Side-chain edits in a minibinder against a Desulfovibrio nucleoside 2-deoxyribosyltransferase

The site on this Desulfovibrio nucleoside 2-deoxyribosyltransferase mixes hydrophobic helical surface with histidines, charged residues and loops. A binder, here a helical one of 73 residues, has to cover the nonpolar parts without stripping polar groups of water and leaving them unpartnered. All structures and binding outcomes below come from computation, not measurement.

Target sequence: MKIYIAASYKHLHAVRLFQQSLEGDLPGVEILDWTKLATPPADLTPAQRREWMDTDLSGEVFRFCEEACGRADLVVYFGQSGQDAGVEIGLARAAGVPVLGVLGPLEAPGLMLHGSVSLWVRDILEAWACIATLVCCIWREDPRPDFCASCVGEKICNMAPAAPGLEI

Starting binder: SESPAEMIMREVRMAAGEGHGSEEYYSLVVGYARLYILRAIEKGASEEEIRQLREALAEVERLREEARRARQQ

Predicted structure:
């Protein structure tokens, strides 16, 4: 199962912690990992940041993230994030990729973000439980009922992708 | 060498040093720390490892509250 995490760079260190837990405990999970890619230096002026966006390096990062949103089996959104995460959610939705959203404690999603997310969960624990259910129950056919305690099992199972590559 | 609790606090310190220590960020880490505690218990980790994870959770909860209060000022 290919997973991409759509989140602001301000959440970089939370994304790394979550990806490590998925890879450590859920066999068959592949992380499409943007956190290993280049980021603009933190001390750039707005004009310098715009210049960085025209570089070959930033273009490579963009193409990776764009492709990942379309070829992932699941996109996970960490709220609250910024406009770039919203674009990524839109790309995933347009490609028919389900989106699991972790609602930020102060987040009031607008119409487009709210409607583009397939399932909202309250925290990382619920998100992990949903992913574990998908990996164990649907993709591996090895049910783990204890992982469903904090998940809306029917909703998460019904949003699971019927990926053409898995129907071989 | 690096314990799960040490890893959590290293990532938290890096985020804070980069100016990303927000209530939103710490809320994500609280959820992760709770997950790590539950998994450590399930896997039969040592009482010392679980205690260190609970200490990390408590520290991140304090940082979250500090960030919440700073935002209200």
């Amino acid at each position: 199962m290919k997973i991409y995490i759509a989140a602001s760079y301000k959440h970089l260190h939370a994304v790394r912690l979550f990806q490590q837990s998925l890879e450590g405990d859920l066999p068959g999970v592949e992380i499409l990992d943007w956190t290993k890619l280049a980021t603009p230096p933190a001390d750039l002026t707005p004009a310098q940041r715009r210049e960085w966006m025209d570089t070959d390096l930033s273009g490579e990062v963009f193409r990776f993230c764009e492709e990942a949103c379309g070829r992932a089996d699941l996109v996970v959104y960490f709220g609250q994030s910024g406009q770039d995460a919203g674009v990524e959610i839109g790309l995933a939705r347009a490609a028919g990729v389900p989106v699991l959203g972790v609602l930020g404690p102060l987040e009031a999603p607008g119409l487009m973000l709210h409607g583009s997310v397939s399932l909202w969960v309250r925290d990382i624990l619920e998100a992990w439980a949903c992913i574990a259910t998908l990996v164990c129950c649907i993709w591996r056919e090895d049910p783990r009922p204890d992982f469903c305690a904090s998940c809306v099992g029917e909703k998460i199972c019904n949003m699971a992708p019927a990926a053409p590559g898995l129907e071989i | 060498s690096e314990s799960p609790a040490e890893m959590i606090m290293r990532e938290v310190r890096m985020a804070a040093g980069e100016g990303h220590g927000s209530e939103e960020y710490y809320s994500l880490v609280v959820g992760y720390a709770r997950l790590y505690i539950l998994r450590a218990i399930e896997k039969g980790a040592s009482e010392e490892e679980i205690r260190q994870l609970r200490e990390a959770l408590a520290e991140v909860e304090r940082l979250r509250e500090e960030a919440r209060r700073a935002r209200q000022q």

Each trial edits the template, the best binder so far, and its edits are discarded unless stated otherwise. Edited residues always belong to the binder.

Trial 1 makes p.Ala15Met in helix 1 and p.Glu24Asp in helix 2, where the original residues touch target His13 and Pro105, respectively. With these edits, binding would probably be severely compromised. The variant cannot be placed reliably on the target. Methionine may crowd His13, or the shorter aspartate may lose reach.

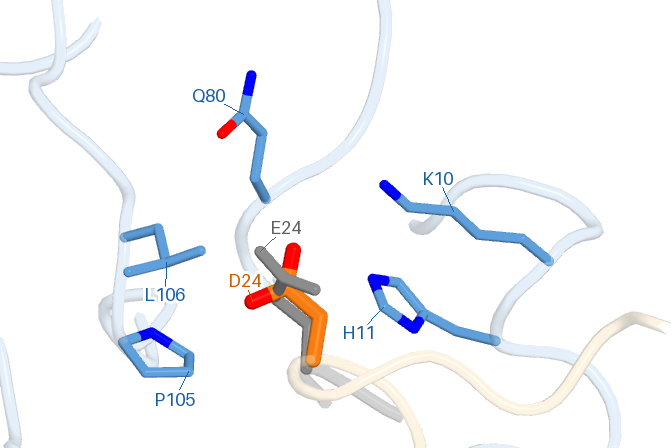
Edit p.Glu24Asp near target Gln80 and Pro105, with the old side chain gray, the new one orange and target residues blue. Throughout, dashed lines are the polar contacts of just the one model drawn; some don't hold up in repeat predictions, and the text doesn't count them.

Trial 2 makes p.Ile8Glu and p.Arg39Gln. Ile8, in helix 1, grazes target Leu17, while Arg39, in helix 2, lies against target Trp128 and forms a salt bridge with Asp25. If both are applied, binding is predicted to go down sharply. No dependable complex emerges. Glutamine cannot form that salt bridge, and a charge replacing isoleucine could also be costly.

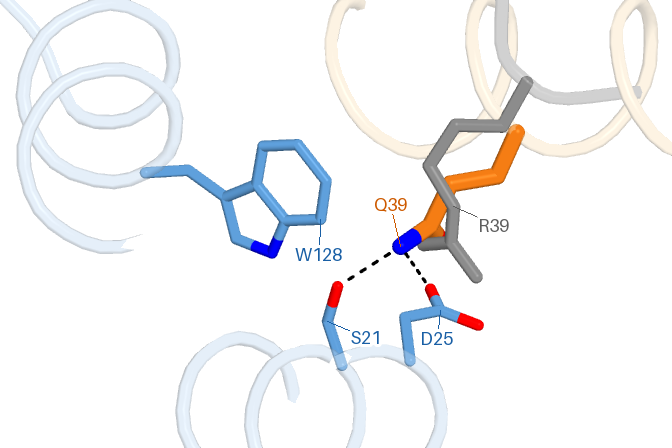
Edit p.Arg39Gln with target Asp25 and Trp128.

Trial 3 makes p.Glu24Tyr and p.Tyr25Ser. Glu24 meets target Pro105, and Tyr25 covers target His11, His13 and Ala14. Predicted binding by this variant trails that of the template. Its placement is uncertain. Serine probably leaves the ring's space unfilled, though the added bulk at 24 may contribute.

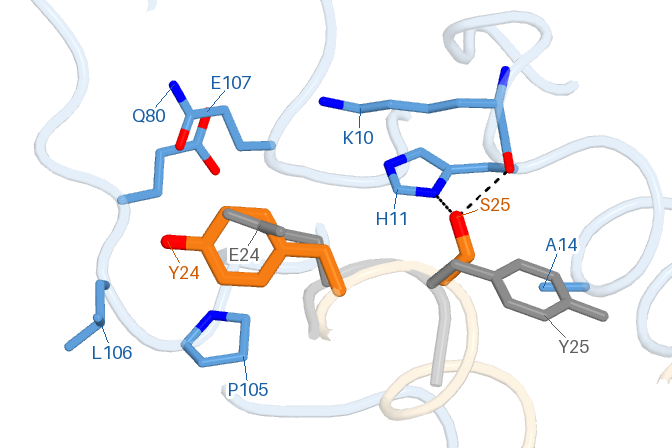
Edits p.Glu24Tyr and p.Tyr25Ser near target His11, Ala14 and Pro105.

Trial 4 makes p.Val30Ile and p.Leu38Lys in helix 2. Val30 has no lasting target contact, and Leu38 rests on target Leu125. Modelled binding is enhanced, and both edits enter the template. Ile30 stays off the target and Lys38 only brushes Leu125. Binder Glu23 picks up target Leu106, while binder Arg39 packs less against target Asp25. These contacts do not explain the gain.

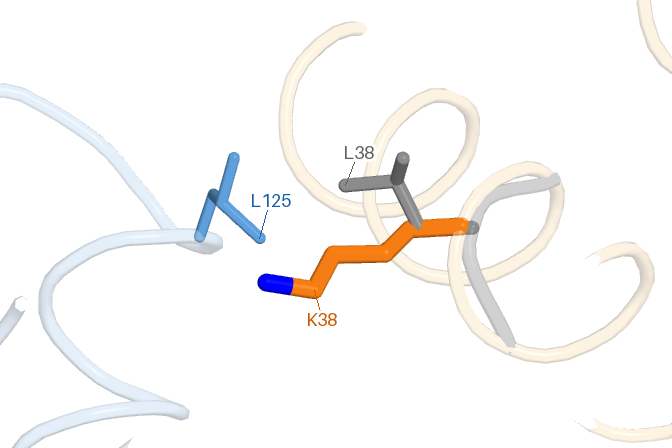
Edit p.Leu38Lys beside target Leu125.

Trial 5 makes p.His20Phe and p.Gly21Val in the loop between helices 1 and 2. His20 touches target Lys10, and Gly21 makes no persistent contact. The predicted affinity declines steeply. Phe20 meets target Ala42 instead of Lys10, and Val21 finds no partner. Branched valine may forbid a loop conformation that glycine allows.

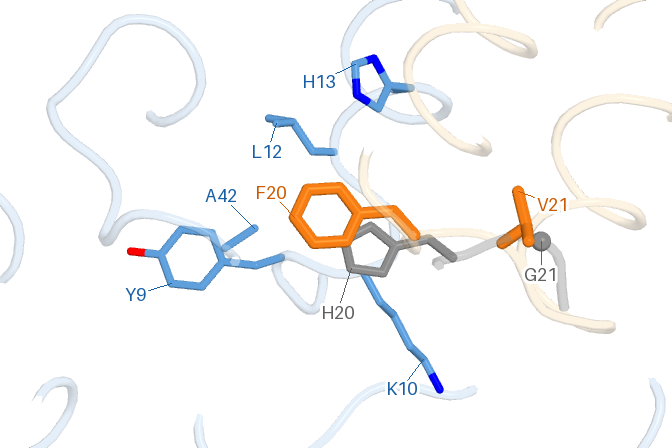
Edits p.His20Phe and p.Gly21Val near target Lys10 and Ala42.

Trial 6 makes p.His20Phe and p.Tyr25Phe. In the template, His20 touches target Lys10 and Tyr25 touches target His13 and Ala14. With these edits, the modelled hold on the target tightens greatly, and both are kept. Phe20 spans target Tyr9 and Lys10, while Phe25 adds target His11. Removing the hydroxyl may let ring 25 settle without burying a polar group. Phe20 is evidently acceptable here, which casts suspicion on Val21 in trial 5.

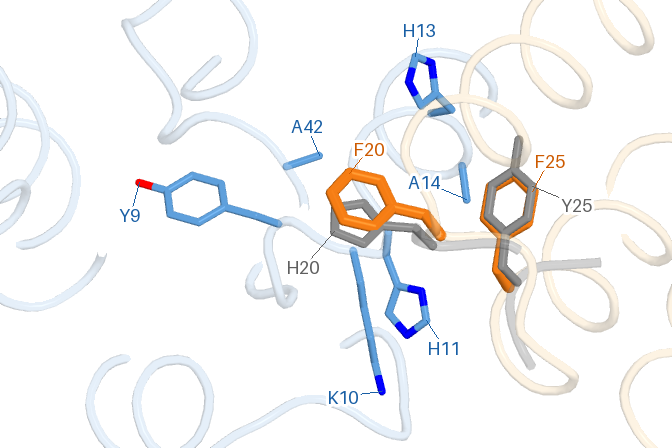
Edits p.His20Phe and p.Tyr25Phe with target Tyr9, Lys10, His11, His13 and Ala14.

Trial 7 makes p.Phe25Val and p.Ser27Gln. Phe25 covers target His11, His13 and Ala14, and Ser27 abuts target Pro105. Binding would probably be much weaker with this pair. Gln27 retains Pro105, but Val25 reaches only target Lys10, with which binder Glu24 now forms a salt bridge. As with serine, a small side chain at 25 seems a poor substitute for the ring.

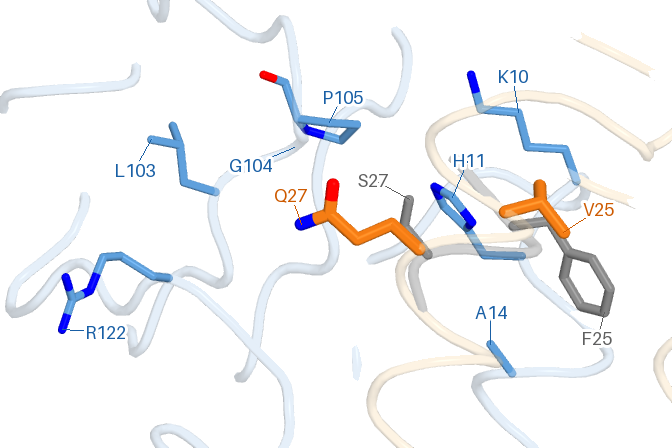
Edits p.Phe25Val and p.Ser27Gln near target Lys10, His11 and Pro105.

Trial 8 makes p.Phe20Leu and p.Leu57Met. Phe20 lies on target Tyr9 and Lys10, while Leu57, in helix 3, sits off the interface. Binding is expected to stay about flat. Leu20 keeps only Tyr9, Met57 remains clear of the target, and binder Arg34 gains a salt bridge to target Asp123. Position 20 apparently does not require a ring.

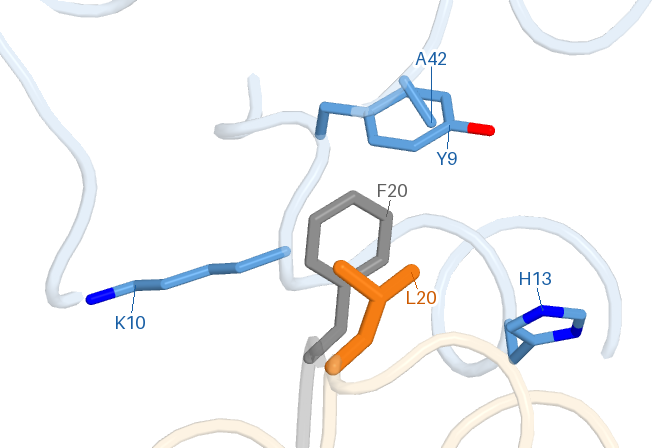
Edit p.Phe20Leu with target Tyr9 and Lys10.

Trial 9 makes p.Gly17Gln in helix 1 and p.Leu35Asn in helix 2. Gly17 has no regular target partner, and Leu35 contacts target Leu125 and Trp128. Predicted binding surpasses that of the template, which takes on both edits. Asn35 keeps the same neighbours, Gln17 stays off the target, and binder Tyr32 gains a hydrogen bond to target Ser21. Asparagine may suit this partly polar border, or glutamine may steady its helix.

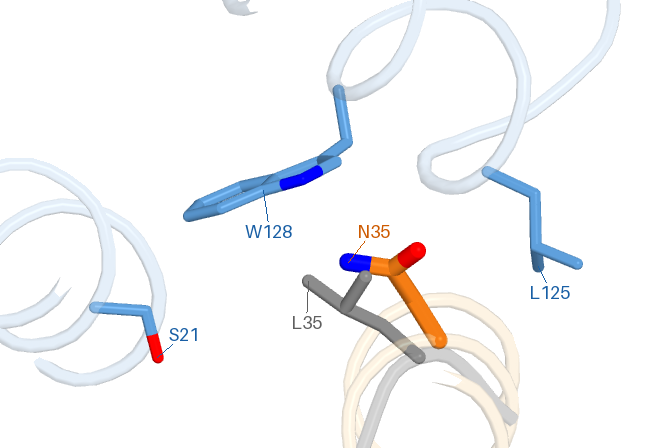
Edit p.Leu35Asn with target Ser21, Leu125 and Trp128.

Trial 10 makes p.Tyr32Glu and p.Arg34Glu in helix 2. Tyr32 covers target Leu17, Phe18 and Ser21, hydrogen bonding to the serine, while Arg34 skims target Leu125. Computed binding is roughly preserved. Glu32 contacts target Ala14, Leu17, Phe18 and Ile124, and Glu34 sits near the like charge of target Asp123. Binder Tyr36 now hydrogen bonds to the target backbone at Leu17 and Ser21, perhaps offsetting the unfavorable charges.

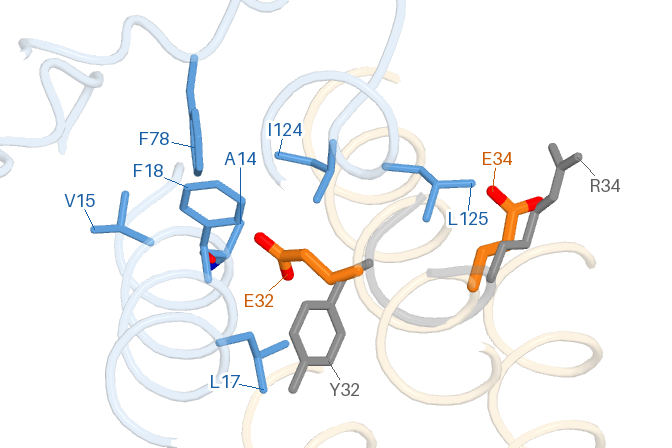
Edits p.Tyr32Glu and p.Arg34Glu near target Leu17, Phe18, Ile124 and Leu125.

Trial 11 makes p.Glu23Val and p.Arg34Ser. Glu23, early in helix 2, lightly touches target Pro105 and Leu106, as Arg34 does target Leu125. The predicted affinity holds steady. Val23 just reaches Pro105 and Ser34 just reaches Leu125, so both positions appear peripheral.

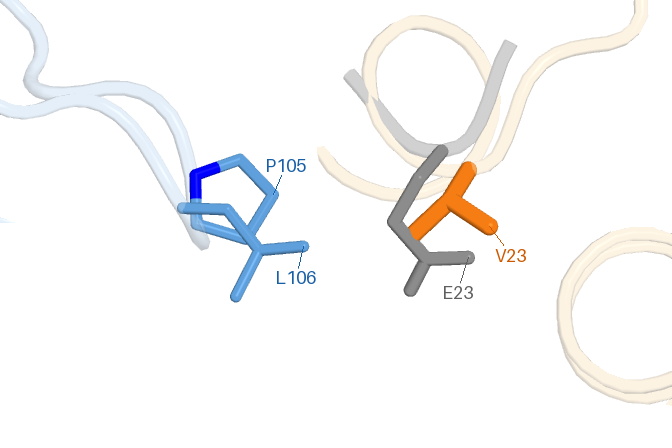
Edit p.Glu23Val beside target Pro105 and Leu106.

Trial 12 makes p.Glu11Leu and p.Ala15Ser in helix 1. Glu11 hydrogen bonds to target His13 and lies along Arg16 and Leu17, while Ala15 also touches that histidine. The modelled hold loosens drastically. The binder docks differently, with Leu11 on target Ile124 and Ser15 only skirting His13 and Leu17. Leucine cannot accept the hydrogen bond, which may help to orient helix 1.

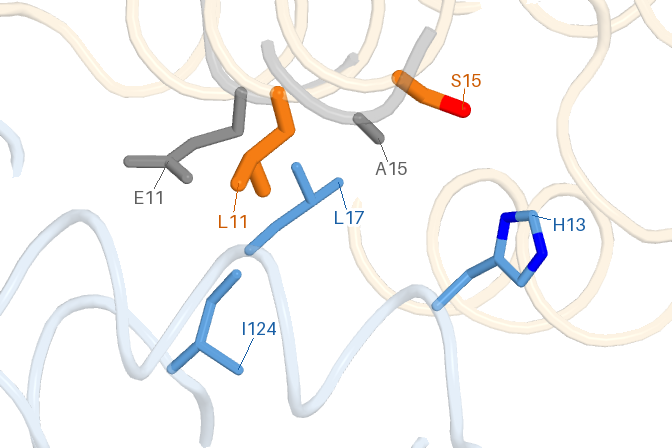
Edits p.Glu11Leu and p.Ala15Ser with target His13, Leu17 and Ile124, the template superimposed on the variant's pose.

Trial 13 makes p.Tyr32Val and p.Asn35Ile. Tyr32 contacts target Leu17, Phe18 and Ser21, and Asn35 contacts target Leu125 and Trp128. Binding would probably be little affected. Val32 trades Ser21 for target Ile124, and Ile35 extends to Phe18 and Ile124. Binder Tyr36 again bonds to the target backbone, while binder Leu28 loses Ile124. The packing seems redistributed without net benefit.

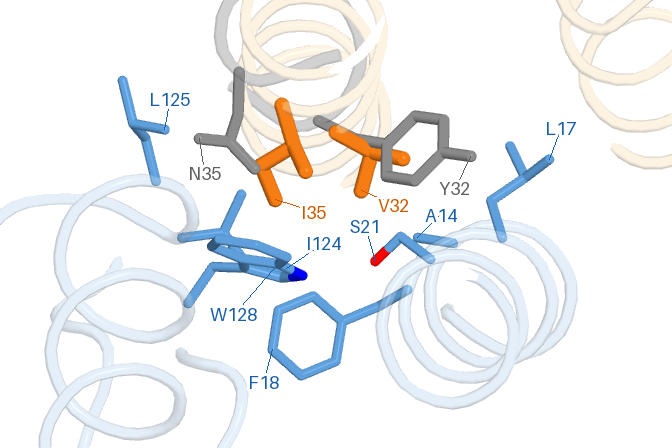
Edits p.Tyr32Val and p.Asn35Ile with target Leu17, Phe18, Ile124 and Trp128.

Trial 14 makes p.Glu11Phe and p.Leu28Ala. Glu11 is hydrogen bonded to target His13, and Leu28, in helix 2, nestles among target His11, Ala14, Phe78 and Ile124. Binding is predicted to fall heavily. No convincing arrangement is found. Either the missing hydrogen bond or a cavity left by alanine could be responsible.

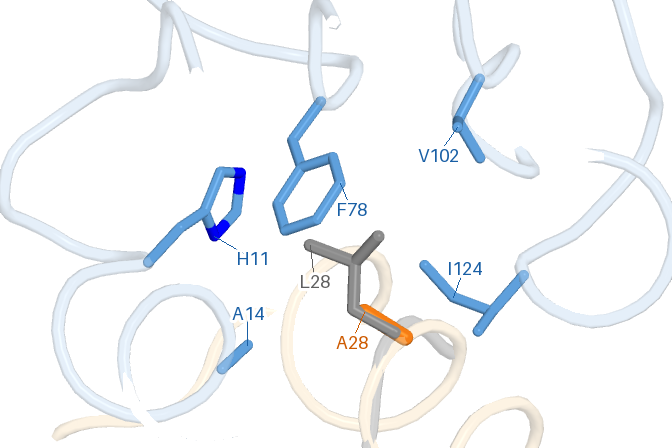
Edit p.Leu28Ala near target His11, Ala14, Phe78 and Ile124, the variant superimposed on the template's pose.

Trial 15 makes p.Phe20Trp and p.Asn35Lys. Phe20 rests on target Tyr9 and Lys10, and Asn35 on target Leu125 and Trp128. Predicted binding trails the template's by far. Both new residues keep those partners, with Trp20 adding target Ala42 and Lys35 bonding to target Ser21. However, binder Tyr32 loses its bond to Ser21, and binder Lys43 its salt bridge to target Asp25. The larger side chains may push the interface out of register.

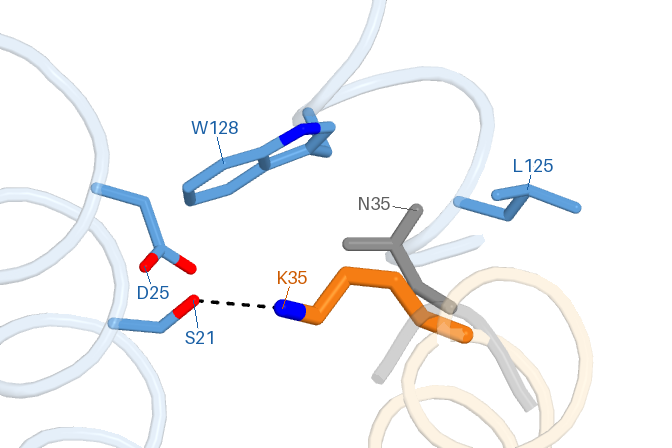
Edit p.Asn35Lys with target Ser21, Asp25, Leu125 and Trp128.

Trial 16 makes p.Phe25Tyr and p.Asn35Leu, restoring starting residues. Phe25 contacts target His11, His13 and Ala14, and Asn35 contacts target Leu125 and Trp128. Modelled binding is greatly diminished. Both positions keep their neighbours, although binder Tyr32 no longer bonds to target Ser21. The result fits a cost for the hydroxyl at 25, for leucine at 35, or for both.

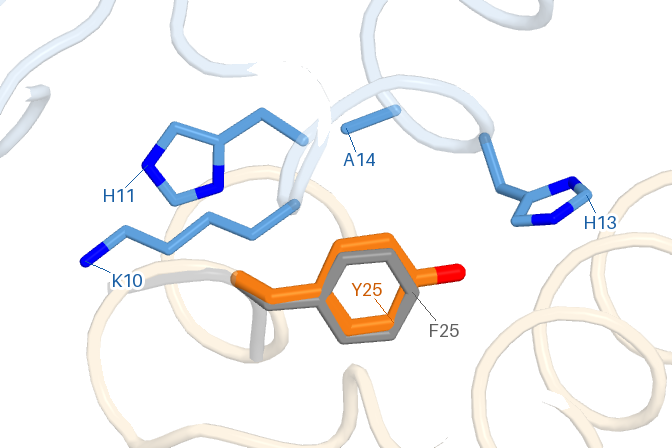
Edit p.Phe25Tyr with target His11, His13 and Ala14.

Trial 17 makes p.Gln17Gly and p.Phe20His, also reversions. Gln17 lacks a stable target contact, and Phe20 touches target Tyr9 and Lys10. The predicted affinity holds about steady. His20 keeps both partners and Gly17 gains none. This suggests that the gains in trials 6 and 9 owe more to Phe25 and Asn35, although neither is tested alone.

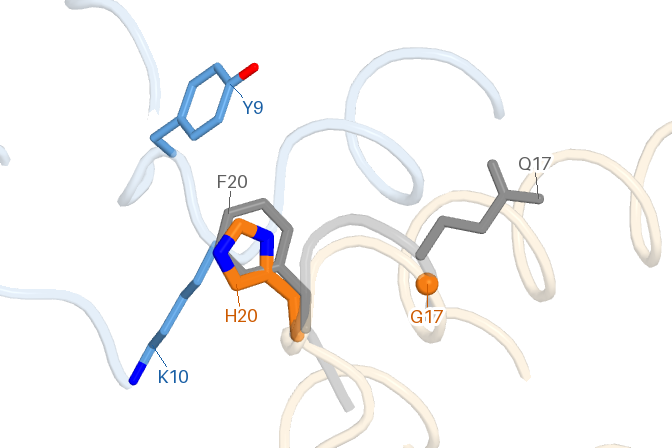
Edits p.Gln17Gly and p.Phe20His near target Tyr9 and Lys10.

The best design overall comes from trial 9 and carries p.Gly17Gln, p.His20Phe, p.Tyr25Phe, p.Val30Ile, p.Leu35Asn and p.Leu38Lys. Its interface is modelled with confidence, and it is predicted to bind far better than the starting binder.

Final binder: SESPAEMIMREVRMAAQEGFGSEEFYSLVIGYARNYIKRAIEKGASEEEIRQLREALAEVERLREEARRARQQ

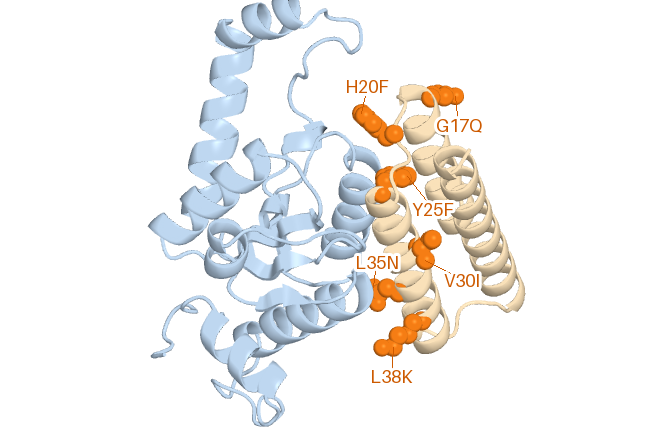
The final complex, with the target pale blue, the binder pale orange and side chains differing from the start as orange spheres.

Because all edits are paired, preferences at single positions remain inferences. The predictions favor a binder that surrounds target His13 with a hydrogen-bond acceptor at 11, a small alanine at 15 and a hydroxyl-free ring at 25. They favor leucine at 28 against target Phe78 and Ile124, and Glu24 and Ser27 beside target Pro105. Near target Trp128 and Asp25, they favor asparagine at 35 (or isoleucine alongside Val32), followed by basic Arg39 and Lys43. Binder position 20 accepts histidine, leucine or phenylalanine, and positions 23, 32 and 34 tolerate varied chemistry. The changes to avoid, each seen in a pair predicted to bind worse, are hydrophobic replacements for Glu11, smaller side chains at 25 or 28, valine in place of loop Gly21, loss of the charge at 39, and tryptophan at 20 together with lysine at 35.